An arginine on a loop of the target, Immunity protein 63 domain-containing protein, offers a positive charge at a site otherwise rich in aspartates and small hydrophobic patches. The binder is a nanobody. Every structure and binding outcome here is computed, and none is measured.

The target sequence is: MNVQEETFRGFANPVDPSPAELRSWAYQPDSVPLTSMPQDWDLLVAGDHLVATLFELAMDPACPARRFALHCLYIYAADGIRTNFRAHPKRRFRKLVEQAERVGDELMRNWAHNSRVLLARPDLFVYRDWCEGGLVRENRRL

The starting nanobody is: QVQLVESGGGLVQAGGSLRLSCAASGSIEDALLVGWYRQAPGKQRELVAAIVANDNIRYADSVKGRFTLSRDNAKNTVYLQMNSLKPEDTAVYYCNVKRGRSYWGQGTQVTVSS

The predicted pose of the binder on its target:
């Protein structure tokens, strides 16, 4: 391996990060704000290959990039719903929800609650409202 | 596993046009993201154009009005029509299909001479 292989903030290819690269980045004190990361990076990161790592990061209140990881978990849930779970297994998503309910803090239990609401009422799903805060149509209306 | 094969790259003079094709080994109709990224020497791979949720097409600001993304689901193929090419468009262009994770082709070189 040539020692001159370039990385950007620890990523060999930031549009396709590995779990280890994402974890290492997430604990750097300057991981946020995301101004230097690729356009729509949240959409690239929020995938089945990385969901276990994202969940670990979101579960840790000391993780500097915790809020980004949580945002990606909302995208992960959205991708399941909008594809009728063709994008990733529904069982895997449910297991993450169950784990957050069992051992998560308030932030993670809220994600789990919102995910349960969406699973029960997929007709209320609005992609943008959900991905920006877990909002469904009913909660958005006044 | 999705395999992606890009074609259509080459050398073209500024102002010219090229059409890139990406043939996928499986269905692209239900992919979370289908599109093109590019990487110039010494730069990071960046978005060029992608079809995302609800068939929204996103373009990099630098290519809007010049590049057009389209797809043919029956052929599992995505196309990038590149018009009014500039030397700044010189890069390796990579097809990307996200299905659970992202899959990438090996890339096709586009070189725009002044």
């Amino acid at each position: 391996m040539n020692v001159q292989e370039e990385t950007f903030r620890g990523f060999a290819n930031p549009v396709d990060p590995s779990p280890a690269e994402l974890r290492s980045w997430a604990y750097q004190p300057d991981s946020v704000p995301l101004t230097s990361m690729p356009q729509d990076w949240d959409l690239l990161v929020a995938g089945d290959h990385l969901v276990a790592t994202l969940f670990e990061l979101a579960m840790d209140p000391a993780c500097p990039a915790r809020r980004f990881a949580l945002h990606c978990l909302y995208i992960y849930a959205a991708d399941g719903i909008r594809t009728n779970f063709r994008a990733h297994p529904k069982r895997r998503f449910r297991k993450l929800v169950e784990q957050a309910e069992r051992v998560g803090d308030e932030l993670m239990r809220n994600w789990a609650h919102n995910s349960r609401v969406l699973l029960a009422r997929p007709d209320l799903f609005v992609y943008r409202d959900w991905c920006e805060g877990g909002l469904v149509r009913e909660n958005r209306r006044l | 596993q999705v395999q992606l094969v890009e074609s259509g790259g080459g050398l073209v003079q500024a102002g010219g046009s090229l059409r890139l094709s990406c043939a996928a080994s499986g269905s692209i109709e239900d992919a979370l993201l289908v599109g093109w990224y590019r990487q110039a020497p010494g730069k990071q791979r960046e978005l060029v154009a992608a079809i995302v949720a609800n068939d929204n097409i996103r373009y990099a600001d630098s290519v809007k009005g010049r590049f057009t993304l389209s797809r043919d689901n029956a052929k599992n193929t995505v196309y990038l029509q590149m018009n009014s090419l500039k030397p700044e468009d010189t890069a390796v262009y990579y097809c990307n299909v996200k299905r659970g994770r992202s899959y990438w082709g090996q890339g096709t070189q586009v070189t725009v001479s002044s």

Numbering runs sequentially along each chain, without an antibody scheme. That arginine, target R86, forms a salt bridge with binder D30 in CDR1. In CDR2, R58 pairs with target D40, and in CDR3, G100 makes a backbone-to-backbone hydrogen bond with target D48. Framework residues Y37, R45 and W104 gather around target V15. This design is the current lead.

The first mutant is D30Y/R101K. Binder D30 pairs with target R86, while R101 rests against target H49. With these edits, the binder's predicted hold loosens. The mutant cannot be placed reliably, so its contacts are unknown. Lysine keeps the charge at 101, which makes the loss of the acid at 30 the likelier cause.

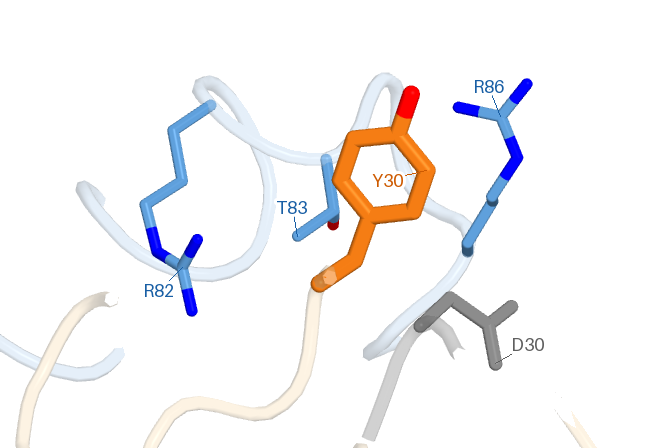
D30Y is shown near target R82, T83 and R86, with the old side chain gray, the new one orange and target residues blue. Here and below, any dashes link polar atoms that lie close in one sampled model; the text counts only contacts that most of the models share.

L32N/G100L changes a CDR1 leucine lying against target D79 and the glycine bonded to target D48. In silico, affinity declines sharply relative to the current lead. No dependable complex emerges. Asparagine gives up hydrophobic surface, and leucine may crowd a place where the two backbones meet.

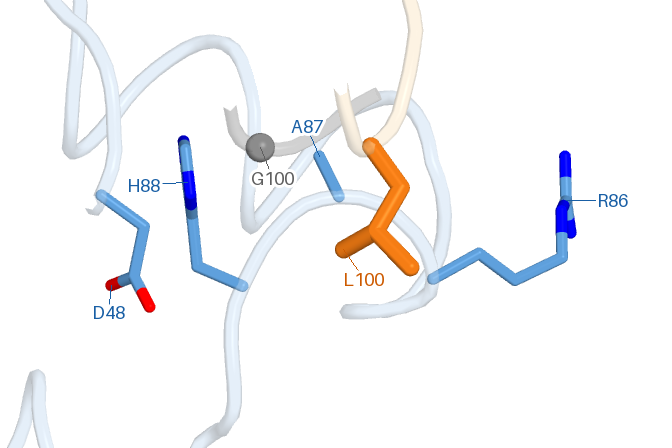
G100L is shown with target D48, R86, A87 and H88.

A53Q/G100Y enlarges a CDR2 alanine that contacts target R82 and Y127, along with the same glycine. The pair likely disfavors complex formation strongly. Its binding geometry is unresolved, but two heavy losses now share an edit at 100, suggesting little room for a side chain beside target D48.

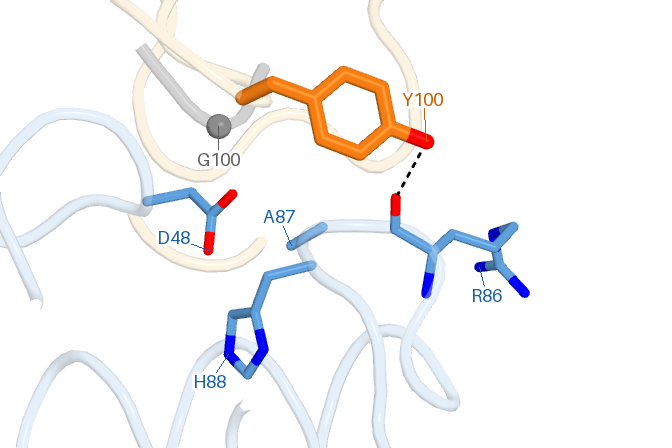
G100Y appears beside target D48, R86, A87 and H88.

L32M/G100S puts methionine at the contact with target D79 and serine at the bond to target D48. The computed verdict is a large loss, with no trustworthy placement. Both edits are chemically mild, so bulk may not be the whole story: glycine can adopt backbone angles that even serine finds costly.

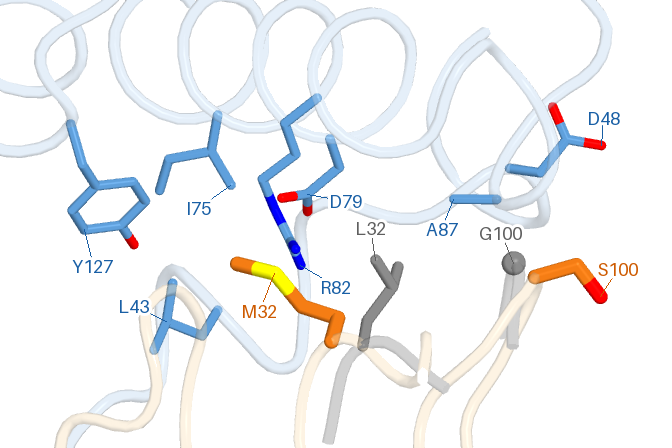
L32M/G100S is shown with target residues including L43, D48, D79 and R82.

L32F/G100D brings an aromatic ring and an acid to those same contacts. With this pair, the modelled grip weakens greatly. No new contacts can be assigned, though an aspartate near target D48 could add charge repulsion to the cost of losing glycine.

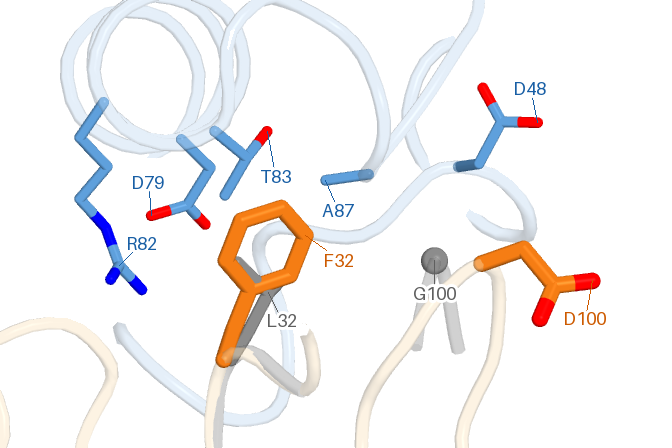
L32F/G100D is laid onto the earlier design's pose, near target D48, D79 and R82.

V52I/R99Y alters a CDR2 valine with no lasting target contact and a CDR3 arginine that grazes target A87. Predicted affinity improves over the current lead. I52 reaches target L43, as binder L32 now does too, while Y99 lies against target R86 and A87 and hydrogen-bonds to the R86 backbone. Added hydrophobic contact and removal of a positive charge near R86 may both help, and their shares cannot be separated. This mutant becomes the current lead.

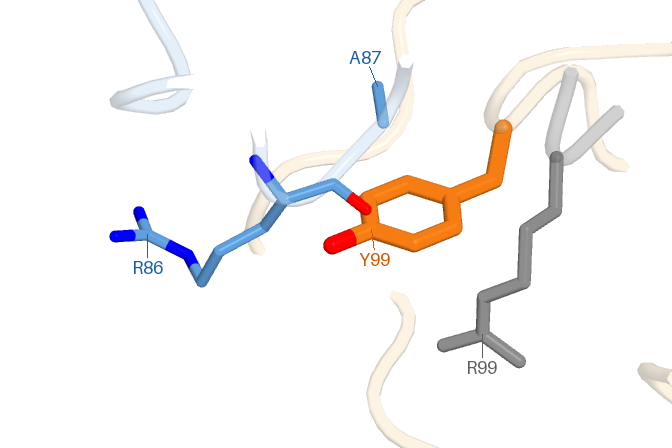
R99Y is shown next to target R86 and A87.

D30E/R58V edits two salt bridges: binder D30 pairs with target R86 and now also bonds through its backbone to target R82, and binder R58 pairs with target D40. The edits are expected to disfavor complex formation strongly. The mutant finds no convincing pose. Glutamate keeps the charge but may be too long, while valine drops the other ion pair.

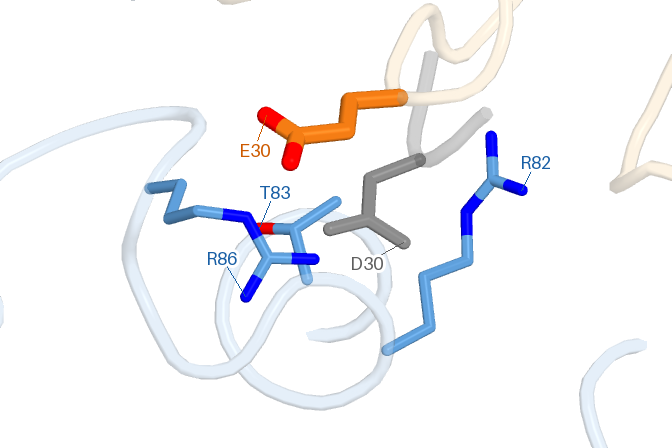
D30E appears with target R82, T83 and R86.

Y99Q/S102R replaces the tyrosine on target R86 and A87 and a CDR3 serine that brushes target L44. The predicted verdict is a loss. Q99 makes no consistent contact, although R102 settles against target L44. Binder Y37 trades target L44 for D40, binder R58 loses its salt bridge, and binder R45 leaves target V15. The new contacts apparently fail to repay those given up.

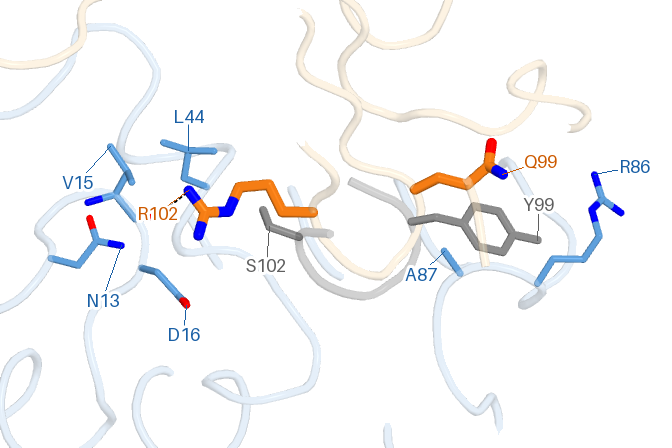
Y99Q/S102R is shown with target residues including V15, L44, R86 and A87.

R58V/G100S changes the binder's partners for target D40 and D48. With these edits, the computed hold loosens drastically, and the docking arrangement is uncertain. Each edit has already appeared in another heavy loss, so neither is singled out, though the result fits a need for glycine at 100.

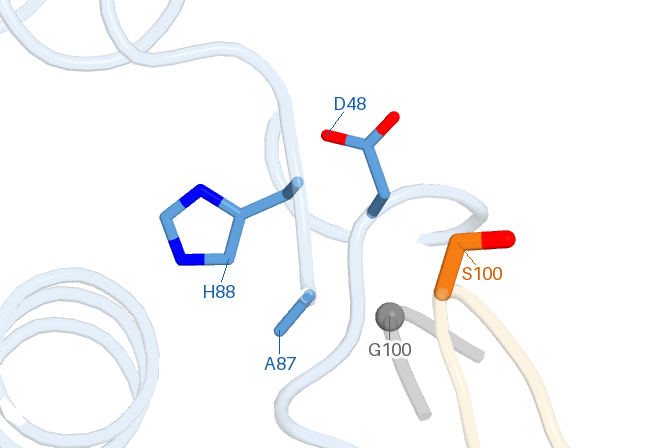
G100S is shown near target D48, A87 and H88.

Y59F/G100Y removes the hydroxyl from a CDR2 tyrosine that skims target Q39 and replaces the glycine bonded to target D48. In silico, affinity falls far below that of the current lead. There is no reliable structure to inspect, but Y59F is a small change at a marginal contact, so suspicion falls on G100Y.

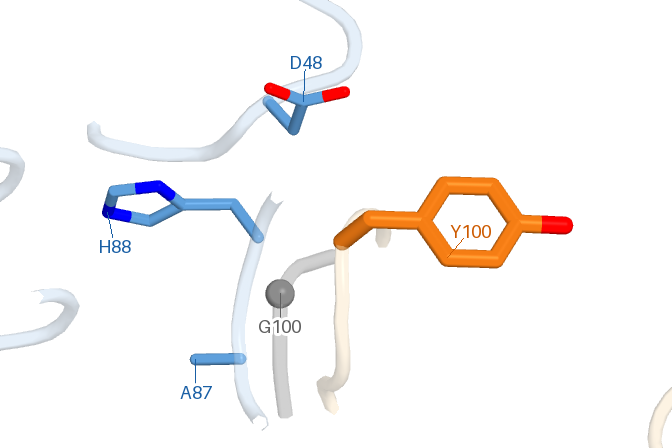
G100Y is drawn with target D48, A87 and H88.

L32R/R58K puts a charge where leucine meets target L43 and D79, and swaps the base paired with target D40. This likely disfavors complex formation heavily. The binder's position is unresolved. Arginine might seem a natural partner for target D79, but a long charged chain may fit poorly beside L43, and the lysine could also contribute.

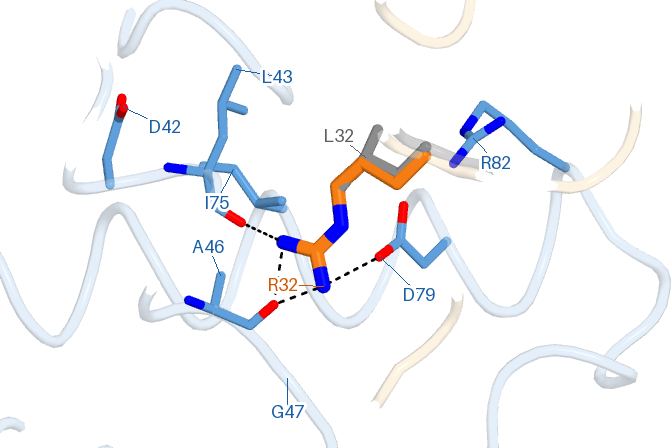
L32R appears among target residues including L43, I75, D79 and R82.

K98L/S102H changes a CDR3 lysine bonded to the backbone of target A46 and the serine at the edge of target L44. The modelled verdict is a gain. The pose shifts, and L98 and H102 both press against target L44. H102 also contacts target D16 and hydrogen-bonds to the backbones of target V15 and L44, while binder W104 gains a hydrogen bond to D16. Binder L32 and L33 ease off target L43, and Y37 off target L44. Better coverage of V15, D16 and L44 plausibly outweighs these losses, though neither edit can claim the credit alone. Both are carried into the current lead.

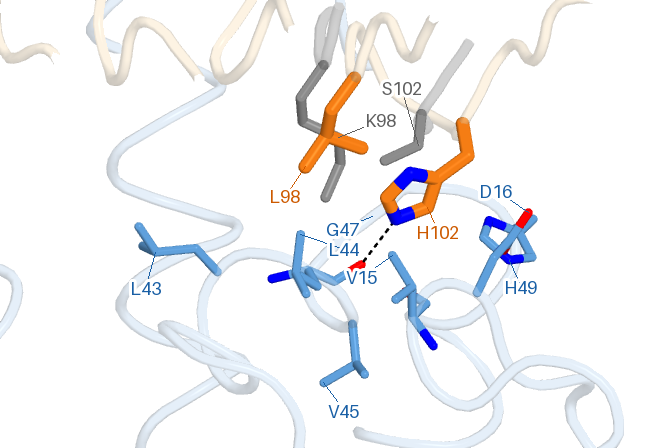
K98L/S102H is shown with target residues including V15, D16, L43 and L44.

L98I/G100F reshapes the leucine on target L44 and adds a ring at the bond to target D48. With this pair, the predicted hold slackens severely. No credible interface is available. Isoleucine branches closer to the backbone and could matter, but losing glycine is again the simpler explanation.

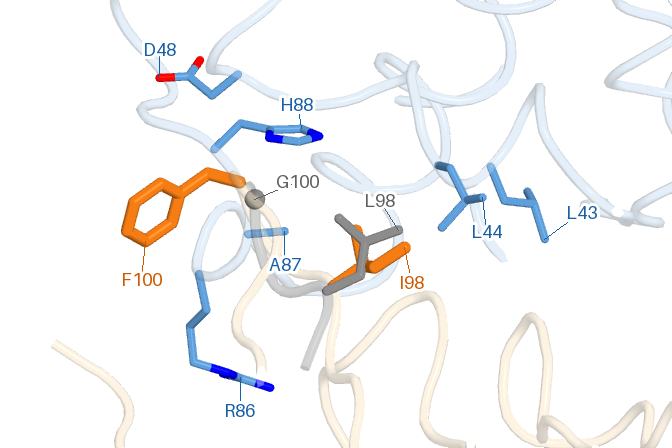
L98I/G100F appears with target residues including L44, D48 and H88.

R101Q/H102P replaces the arginine against target H49 and the histidine engaging target V15, D16 and L44. Computed affinity is on par with the current lead, which stays. In a shifted pose, Q101 and P102 both touch target H49. The histidine's bonds disappear, as does the link from binder W104 to target D16, while binder Y37 and L47 engage target Q39. These framework contacts may compensate, suggesting that this edge of the interface has more than one workable arrangement.

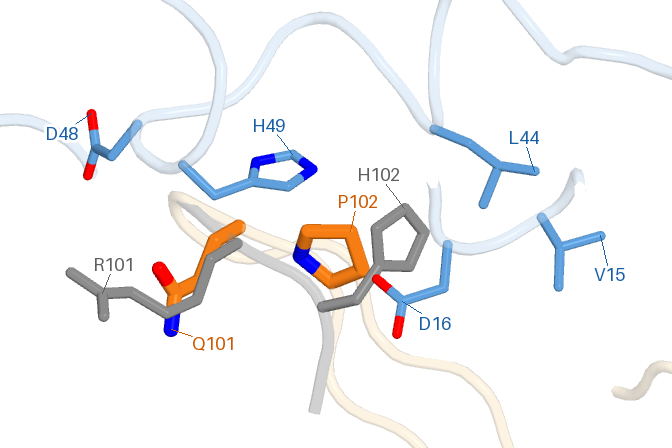
R101Q/H102P is shown with target V15, D16, L44, D48 and H49.

L32S/Y99P changes a leucine now only lightly touching target L43, D79, R82 and Y127, plus the tyrosine on target R86 and A87. The pair is predicted to disfavor complex formation strongly, and yields no dependable pose. Proline may distort CDR3 just before G100, and L32 may fill space or support CDR1 more than its faint contacts imply.

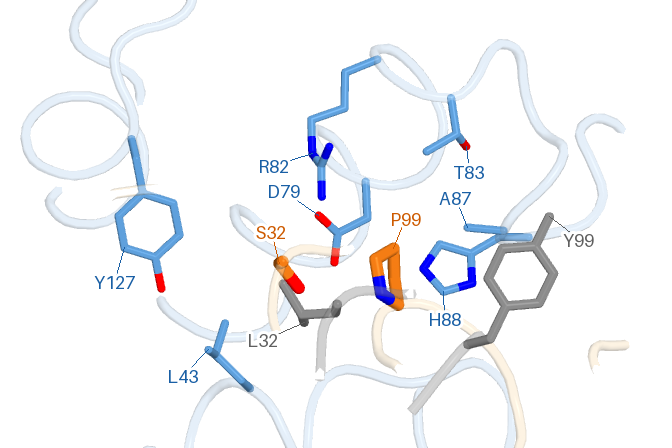
L32S/Y99P is drawn among target residues including L43, D79, A87 and Y127.

L32Y/G100H places rings at that lightly engaged leucine and at the glycine bonded to target D48. The computed verdict is a large loss. The binder shifts, with Y32 hydrogen-bonding to target D79 and the L43 backbone and contacting target G47 and H88. H100 merely grazes target H49, and the D48 bond is gone. So are the hydrogen bonds from binder D30 to target R82 and from Y99 to target R86, and the contact of L98 with target L44. Attractive local contacts seem unable to offset disruption across the interface.

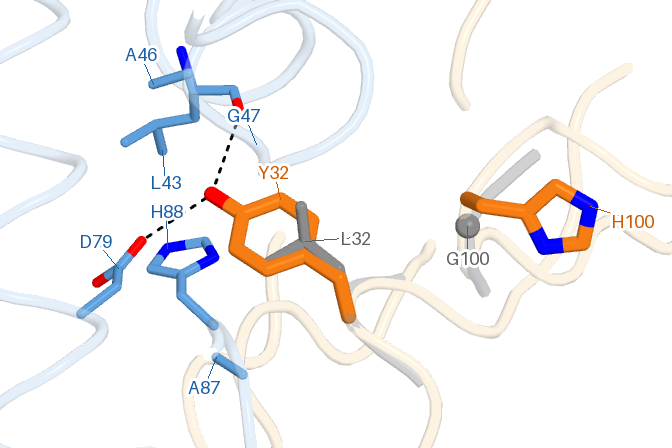
L32Y/G100H is shown with the old binder laid onto the new pose, near target L43, G47, D79 and H88.

R58L/Y99R replaces the arginine paired with target D40 and returns the tyrosine on target R86 and A87 to arginine. With these edits, the predicted hold is essentially unchanged, and the current lead stays. L58 only skims target Q39 and D40, while R99 touches target A87 and sits near the like charge of R86. Binder D30 gains contact with target T83, and A53 with target Y127. The contacts do not readily explain the tie, but it suggests that neither R58 nor Y99 is indispensable.

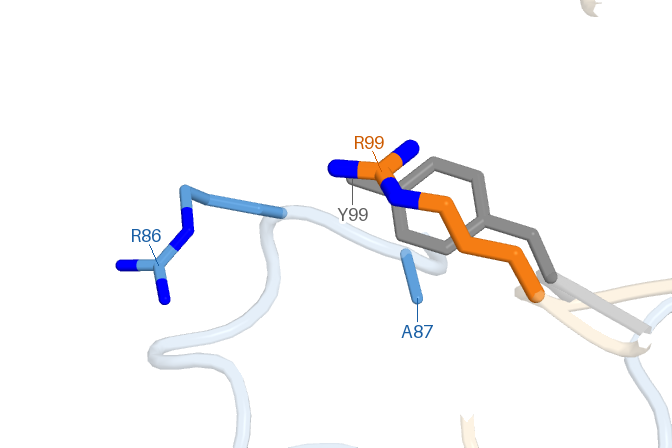
Y99R appears beside target R86 and A87.

D30R/L98D reverses the charge facing target R86 and puts an acid at the contact with target L44. In silico, affinity drops steeply relative to the current lead. The complex cannot be modelled with confidence. Repulsion from R86 and the cost of burying a charge against leucine are both plausible causes.

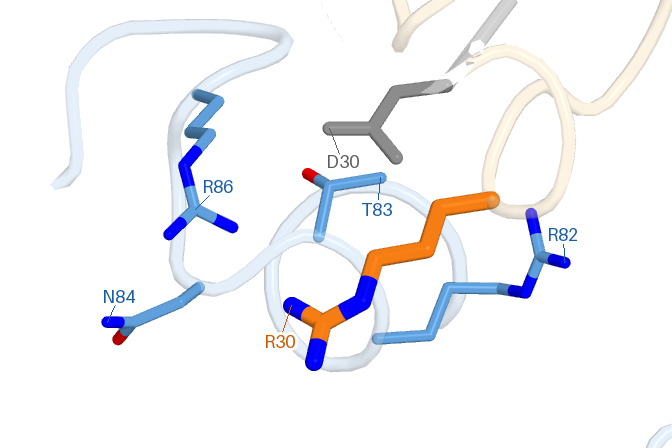
D30R is shown with target R82, T83, N84 and R86.

The best design overall is V52I/K98L/R99Y/S102H, which has a confidently modelled interface and is predicted to bind far better than the starting nanobody.

Its sequence is: QVQLVESGGGLVQAGGSLRLSCAASGSIEDALLVGWYRQAPGKQRELVAAIIANDNIRYADSVKGRFTLSRDNAKNTVYLQMNSLKPEDTAVYYCNVLYGRHYWGQGTQVTVSS

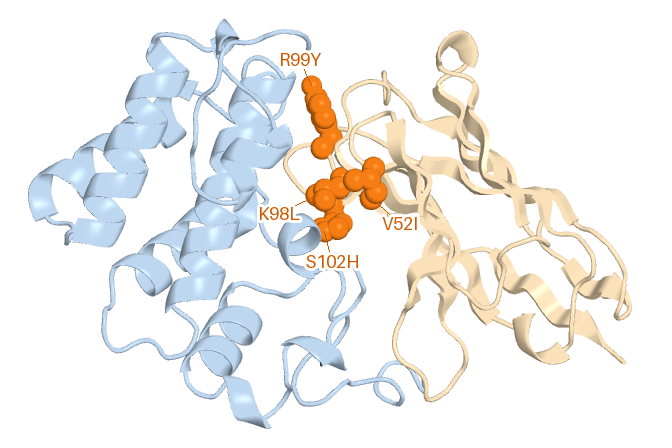
The whole final complex shows the target in pale blue, the binder in pale orange and side chains that differ from the start as orange spheres.

Against this target, the predictions favor a binder with glycine at 100, bonded backbone to backbone with target D48, aspartate at 30 facing target R86, and leucine at 32. Every mutant altering one of these fares worse, although each also carries a second edit. They also favor isoleucine at 52 together with tyrosine at 99, and a hydrophobic leucine at 98 together with histidine at 102. The latter pair covers target L44, next to the framework aromatics Y37 and W104 on target V15.

Binder positions 58, 99, 101 and 102 appear more negotiable, since particular paired replacements there leave predicted affinity level. The edits to avoid, by these predictions, are any side chain at 100, a longer or non-acidic residue at 30 and replacement of L32, and, more tentatively, proline at 99 or an acid at 98.